Minibinder variants against vaccinia virus thymidine kinase

A phenylalanine on one strand of vaccinia virus thymidine kinase stands out at this site: both helices of the starting 80-residue minibinder gather around it, meeting its side chain and its backbone. All structures and binding outcomes here are computed predictions, not assay measurements.

Target sequence: MNGGHIQLIIGPMFSGKSTELIRRVRRYQIAQYKCVTIKYSNDNRYGTGLWTHDKNNFEALEATKLCDVLESITDFSVIGIDEGQFFPDIVEFCERMANEGKIVIVAALDGTFQRKPFNNILNLIPLSEMVVKLTAVCMKCFKEASFSKRLGEETEIEIIGGNDMYQSVCRKCYVGS

Starting binder: VSAEHLIKIIQQADREIKKSKKIIKVFKKAYEEAKANNSKYAKHYLENHEVYKNKLIMSKILFIRASKELIKVLKEEAKQ

Co-folded model of the target and the binder:
């Protein structure tokens, strides 16, 4: 397969990143590509990952490190990775797979709730041929949100810690506070 | 927004609360093991642990807010 590349889908929580990942992988599957998805394993420390059942009719693997699944995915042309920020070796893995001619599609949380990025995802951006940032759910009106607003003192639950937290809001809710 | 939309948000927030609770434990254990072994990944696991503690808080806030809004919407529909 010529022209391997990296597609990166980033966004805050509730932005539909996993749905968009599955949508893209399904389109490749319909186009007759052999597709696999990879999810972070909660308790898997084995060298090859763990095959699972996928409701979306994809071959699926769980792993703690992406390097552990290299032999398992040799015959796959499209690799979907959910929760990319969980994998400490995601940059090295994605670059290797793309250089081998594979299509790698990563869905990842774009940053912390304190306006800080994940370094592994940040480092993946310059290597990616396609990057899309999805919008969030507005924390006030539940419509589409594109702005960050400091979380107020009178929140619904106690927040322990010294750092400010930022919530996603739409323009109307950002301005009308 | 509709009651159906709010119900979906509440269900998503509930799933995220449950997921975040599990992830917090997983990355705390991974951090402690990486620290004990002087692994270069210790900082990575700590970062994910902290993010998911905050994600749990934000998911709970979203759950509460969407639930309150759903009650308002259902009360208005009952008046019709």

Each candidate edits the binder and is compared with the template, the best design so far.

1. Q12->A, V51->Y and N54->Q together are predicted to improve binding slightly. Y51 keeps valine's contacts with target T112 and F118 and also reaches L109 and F113, plausibly filling this hydrophobic patch better. Q54 adds a hydrogen bond to target Q114 and A12 still meets target F14, while binder Y52 loses its hydrogen bond to target E83. This candidate becomes the template.

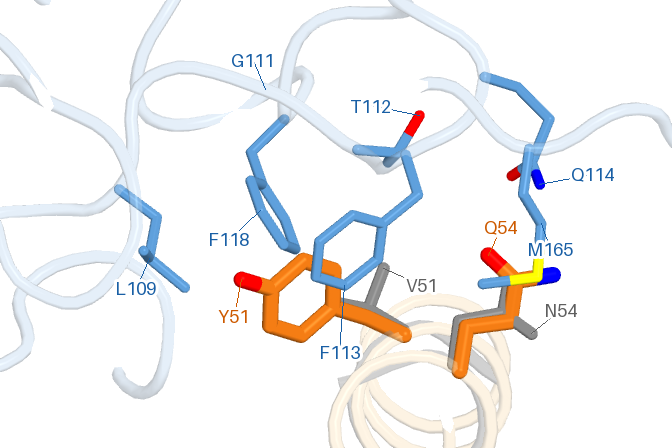
V51->Y and N54->Q, with old side chains gray, new ones orange, and target residues including L109, F113, Q114 and F118 blue. The close-ups each come from a single predicted structure, whose polar contacts are dashed; only those that persist from model to model count as bonds in the text.

2. A12->Q, Y41->D, Q54->Y and K55->V have a neutral predicted effect. D41 forms a salt bridge with target K65, Y54 hydrogen-bonds to target N163 instead of Q114, and V55 stays against target M13 and F113. Gains and losses may cancel, and the template stays.

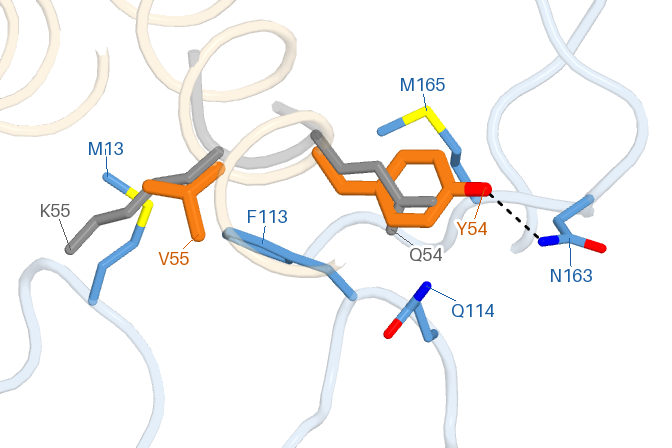
Q54->Y and K55->V with target M13, F113, Q114, N163 and M165.

3. K55->A is predicted to improve binding greatly. Alanine keeps lysine's contacts with target M13 and F113, and binder E16 and Y51 now reach M13 too. Removing a long, charged side chain from between these nonpolar residues probably lets the helix seat better. The edit is carried forward.

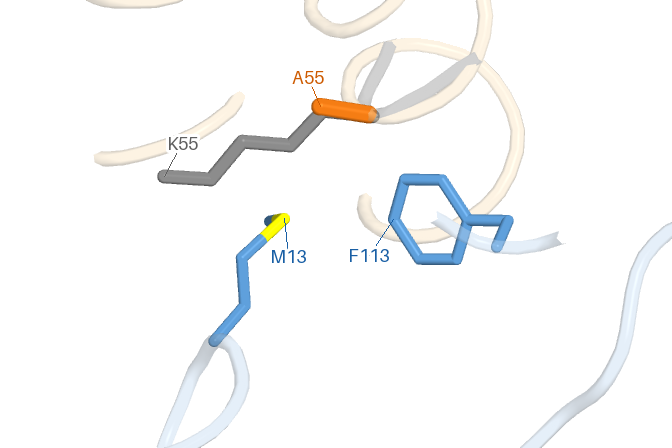
K55->A beside target M13 and F113.

4. I23->L, I57->V and E69->K are predicted to be harmless but bring no gain. V57 keeps target I159 and trades M165 for I157, one nonpolar neighbour for another. L23 still meets target F86, and position 69 touches target F142 with either charge. The template is unchanged.

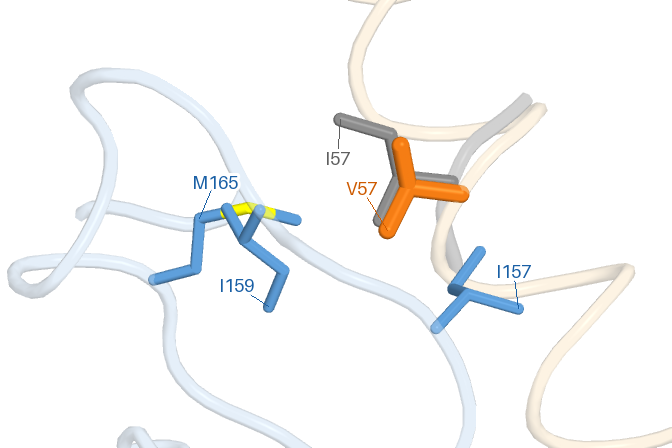
I57->V with target I157, I159 and M165.

5. With V1->N, H44->V, N48->W and S59->M, the design is far less likely to bind, by the model. Binder H44 and N48 hydrogen-bond to the target backbone at F86 and Q85, respectively. V44 has no lasting contact, and W48 only leans on F86, while M59 presses against target F14. The lost bonds or the added bulk could be responsible, and the edits are dropped.

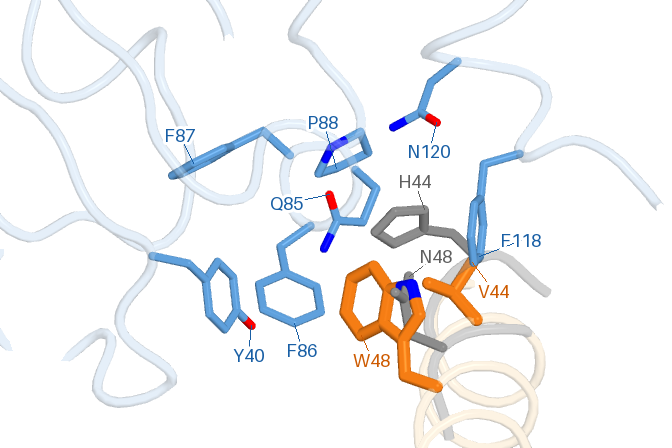
N48->W and H44->V near target Q85, F86, P88 and F118.

6. I23->L alone leaves predicted binding about the same. Leucine rests against target F86 as isoleucine does, suggesting that the ring accepts either branching pattern. The template stays.

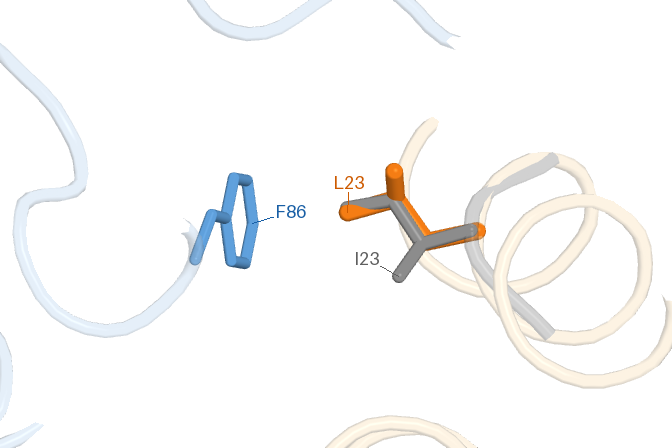
I23->L beside target F86.

7. E16->M, K22->R, I23->L and N48->L have a slightly positive predicted effect. L48 gives up the hydrogen bond to the backbone of target Q85 but touches F118 as well as F86, an aromatic setting that should suit leucine. M16 keeps target M13 and F14, L23 keeps F86, and R22 has no stable partner on the target. No single edit can be credited, and all four enter the template.

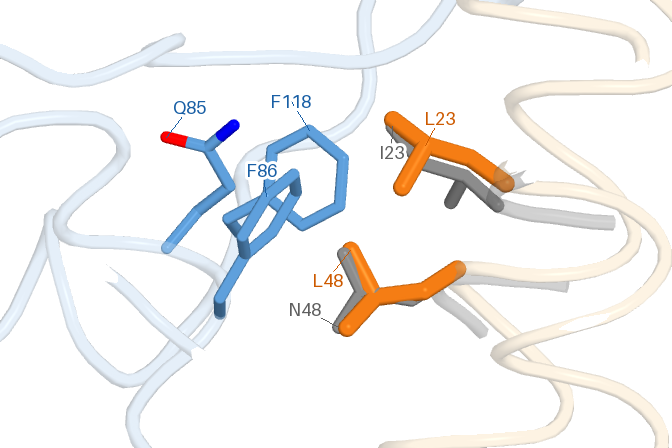
N48->L and I23->L with target Q85, F86 and F118.

8. K19->H is predicted to be harmless. Lysine's salt bridge to target E83 gives way to a glancing contact, while binder Y52 gains a hydrogen bond to target Q85. The bridge seems either minor or compensated. The template keeps K19.

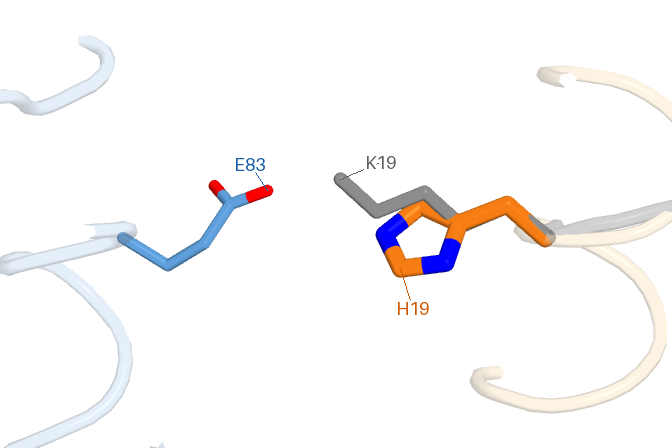
K19->H beside target E83.

9. K29->H, Y51->F, A55->V and S59->M are predicted to impair binding severely. F51 keeps tyrosine's partners, and H29 makes no lasting contact. V55 adds bulk against target M13 and F113, and M59 lies against target F14, which serine only grazes. Crowding is plausible, given alanine's advantage in candidate 3 and the presence of M59 in candidate 5, but neither edit is isolated. None is kept.

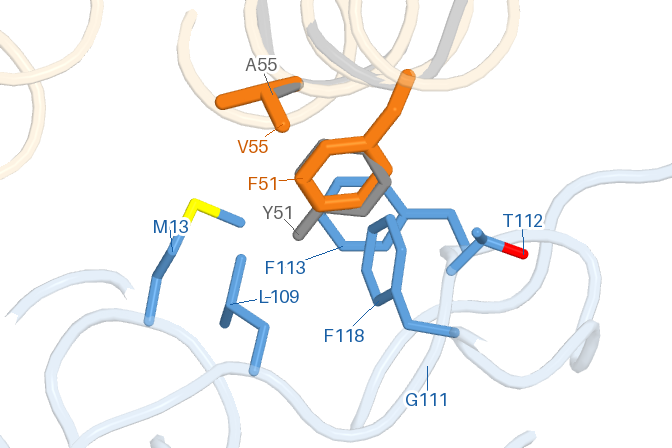
Y51->F and A55->V near target M13, L109, F113 and F118.

10. For V1->W, F27->M, Y41->D and R65->K, the predicted effect is negative. Binder R65 forms a salt bridge with target E156 and hydrogen-bonds to Q167 and the M139 backbone. Lysine keeps target F142 and pairs with E154, but loses that network, probably because it lacks arginine's broad fan of hydrogen-bond donors. The other edited positions keep or add partners, making R65->K the likeliest cause. The template stands.

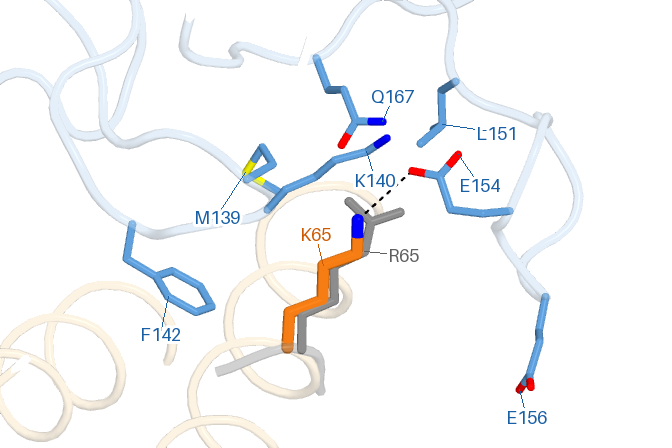
R65->K with target M139, F142, E154, E156 and Q167.

11. I10->V, M16->E, E47->Q and L62->Y leave the design about as likely to bind, by the model. Q47 and Y62 gain hydrogen bonds to the target backbone at P117 and V137, respectively, though Y62 loses leucine's contact with target F142. E16 keeps methionine's partners, and V10 is off the interface. The new bonds may only repay the cost of displacing water. The edits are not retained.

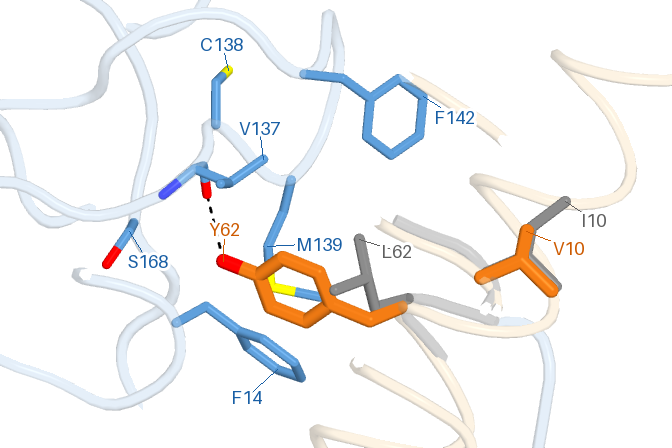
L62->Y and I10->V, shown with target F14, V137, M139 and F142.

12. M58->I is predicted to be neither helpful nor harmful. Isoleucine loses target Q167 but stays among M13, F113, M139 and M165, so this hydrophobic pocket appears to tolerate a different nonpolar shape. M58 remains in the template.

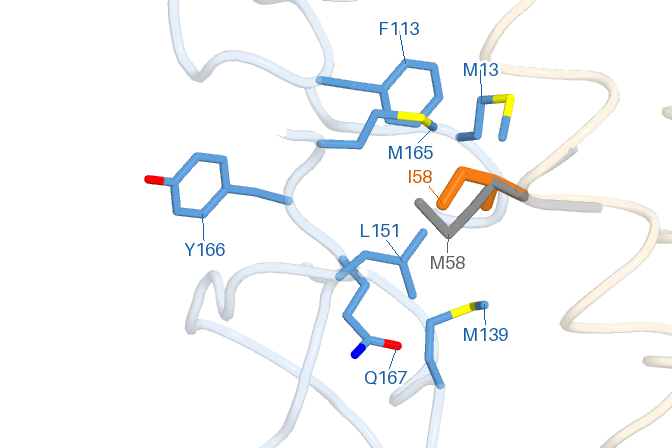
M58->I among target M13, F113, M139, M165 and Q167.

13. L23->I, V26->I and M58->R are predicted to be very harmful. The two conservative edits keep their partners, whereas R58 loses target M13, M139 and Q167. Binder H44 and Q54 also lose hydrogen bonds to target F86 and Q114. Since isoleucine is tolerated at 58, a long, charged side chain in the nonpolar pocket is the probable cause. The candidate is set aside.

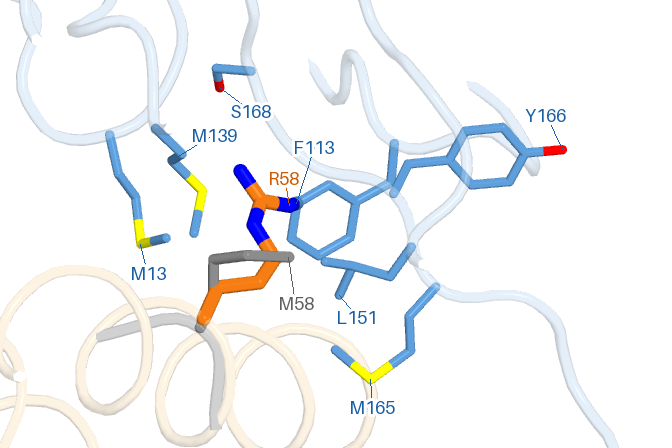
M58->R with target M13, F113, M139 and M165.

14. Q11->E, M16->E, A42->V and E47->Q make little difference to predicted binding. Q47 keeps target F118 and again adds T112 and a hydrogen bond to the P117 backbone, while E16 keeps target F14 but loses M13. Positions 11 and 42 have no lasting target contact before or after. The template is unchanged.

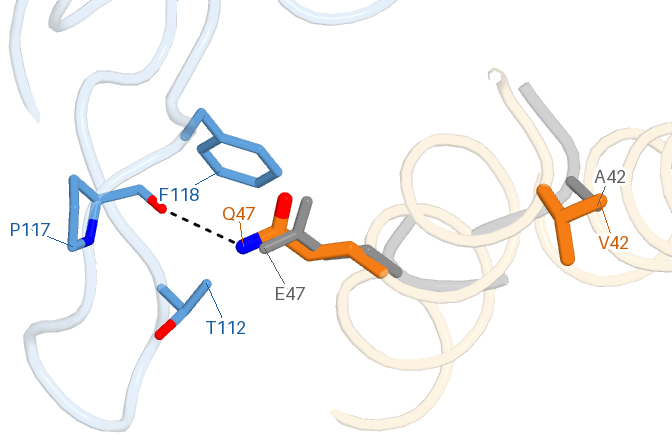
E47->Q and A42->V, shown with target T112, P117 and F118.

Candidate 7 ranks best overall. It differs from the start by Q12->A, E16->M, K22->R, I23->L, N48->L, V51->Y, N54->Q and K55->A. By the model it is far more likely to bind than the start, and its interface is predicted with confidence.

Final binder: VSAEHLIKIIQAADRMIKKSKRLIKVFKKAYEEAKANNSKYAKHYLELHEYYKQALIMSKILFIRASKELIKVLKEEAKQ

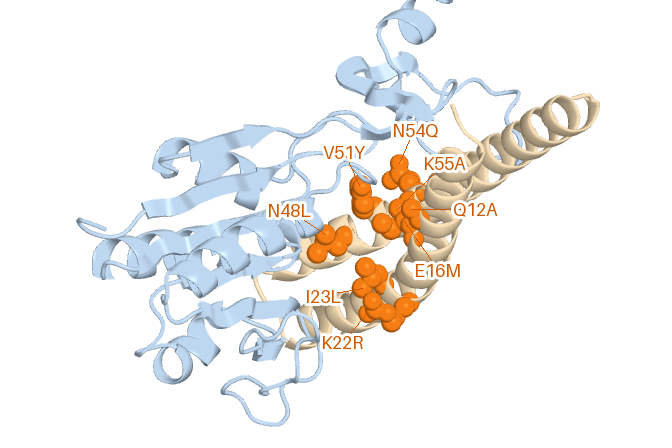
The final complex, with the target pale blue, the binder pale orange, and side chains that differ from the start as orange spheres.

The predictions favor a largely nonpolar binder face fitted to the target's phenylalanines and methionines. The clearest preference is for a small residue, alanine, at binder position 55 beside target F113. Around it they favor methionine or isoleucine at 58 and, on evidence from combined edits only, tyrosine at 51 and leucine at 48. Either leucine or isoleucine suits position 23 against target F86.

The polar contacts that seem most worth keeping are binder H44 to the backbone of target F86, and binder R65 to target M139, E156 and Q167. Binder H5, L6, I9 and A66 surround target F142 but are never varied. Extra hydrogen bonds from 47 or 62 bring no evident gain. The predictions disfavor lysine at 55 and, less certainly, valine there, arginine at 58, methionine at 59, lysine at 65, and valine at 44 combined with tryptophan at 48.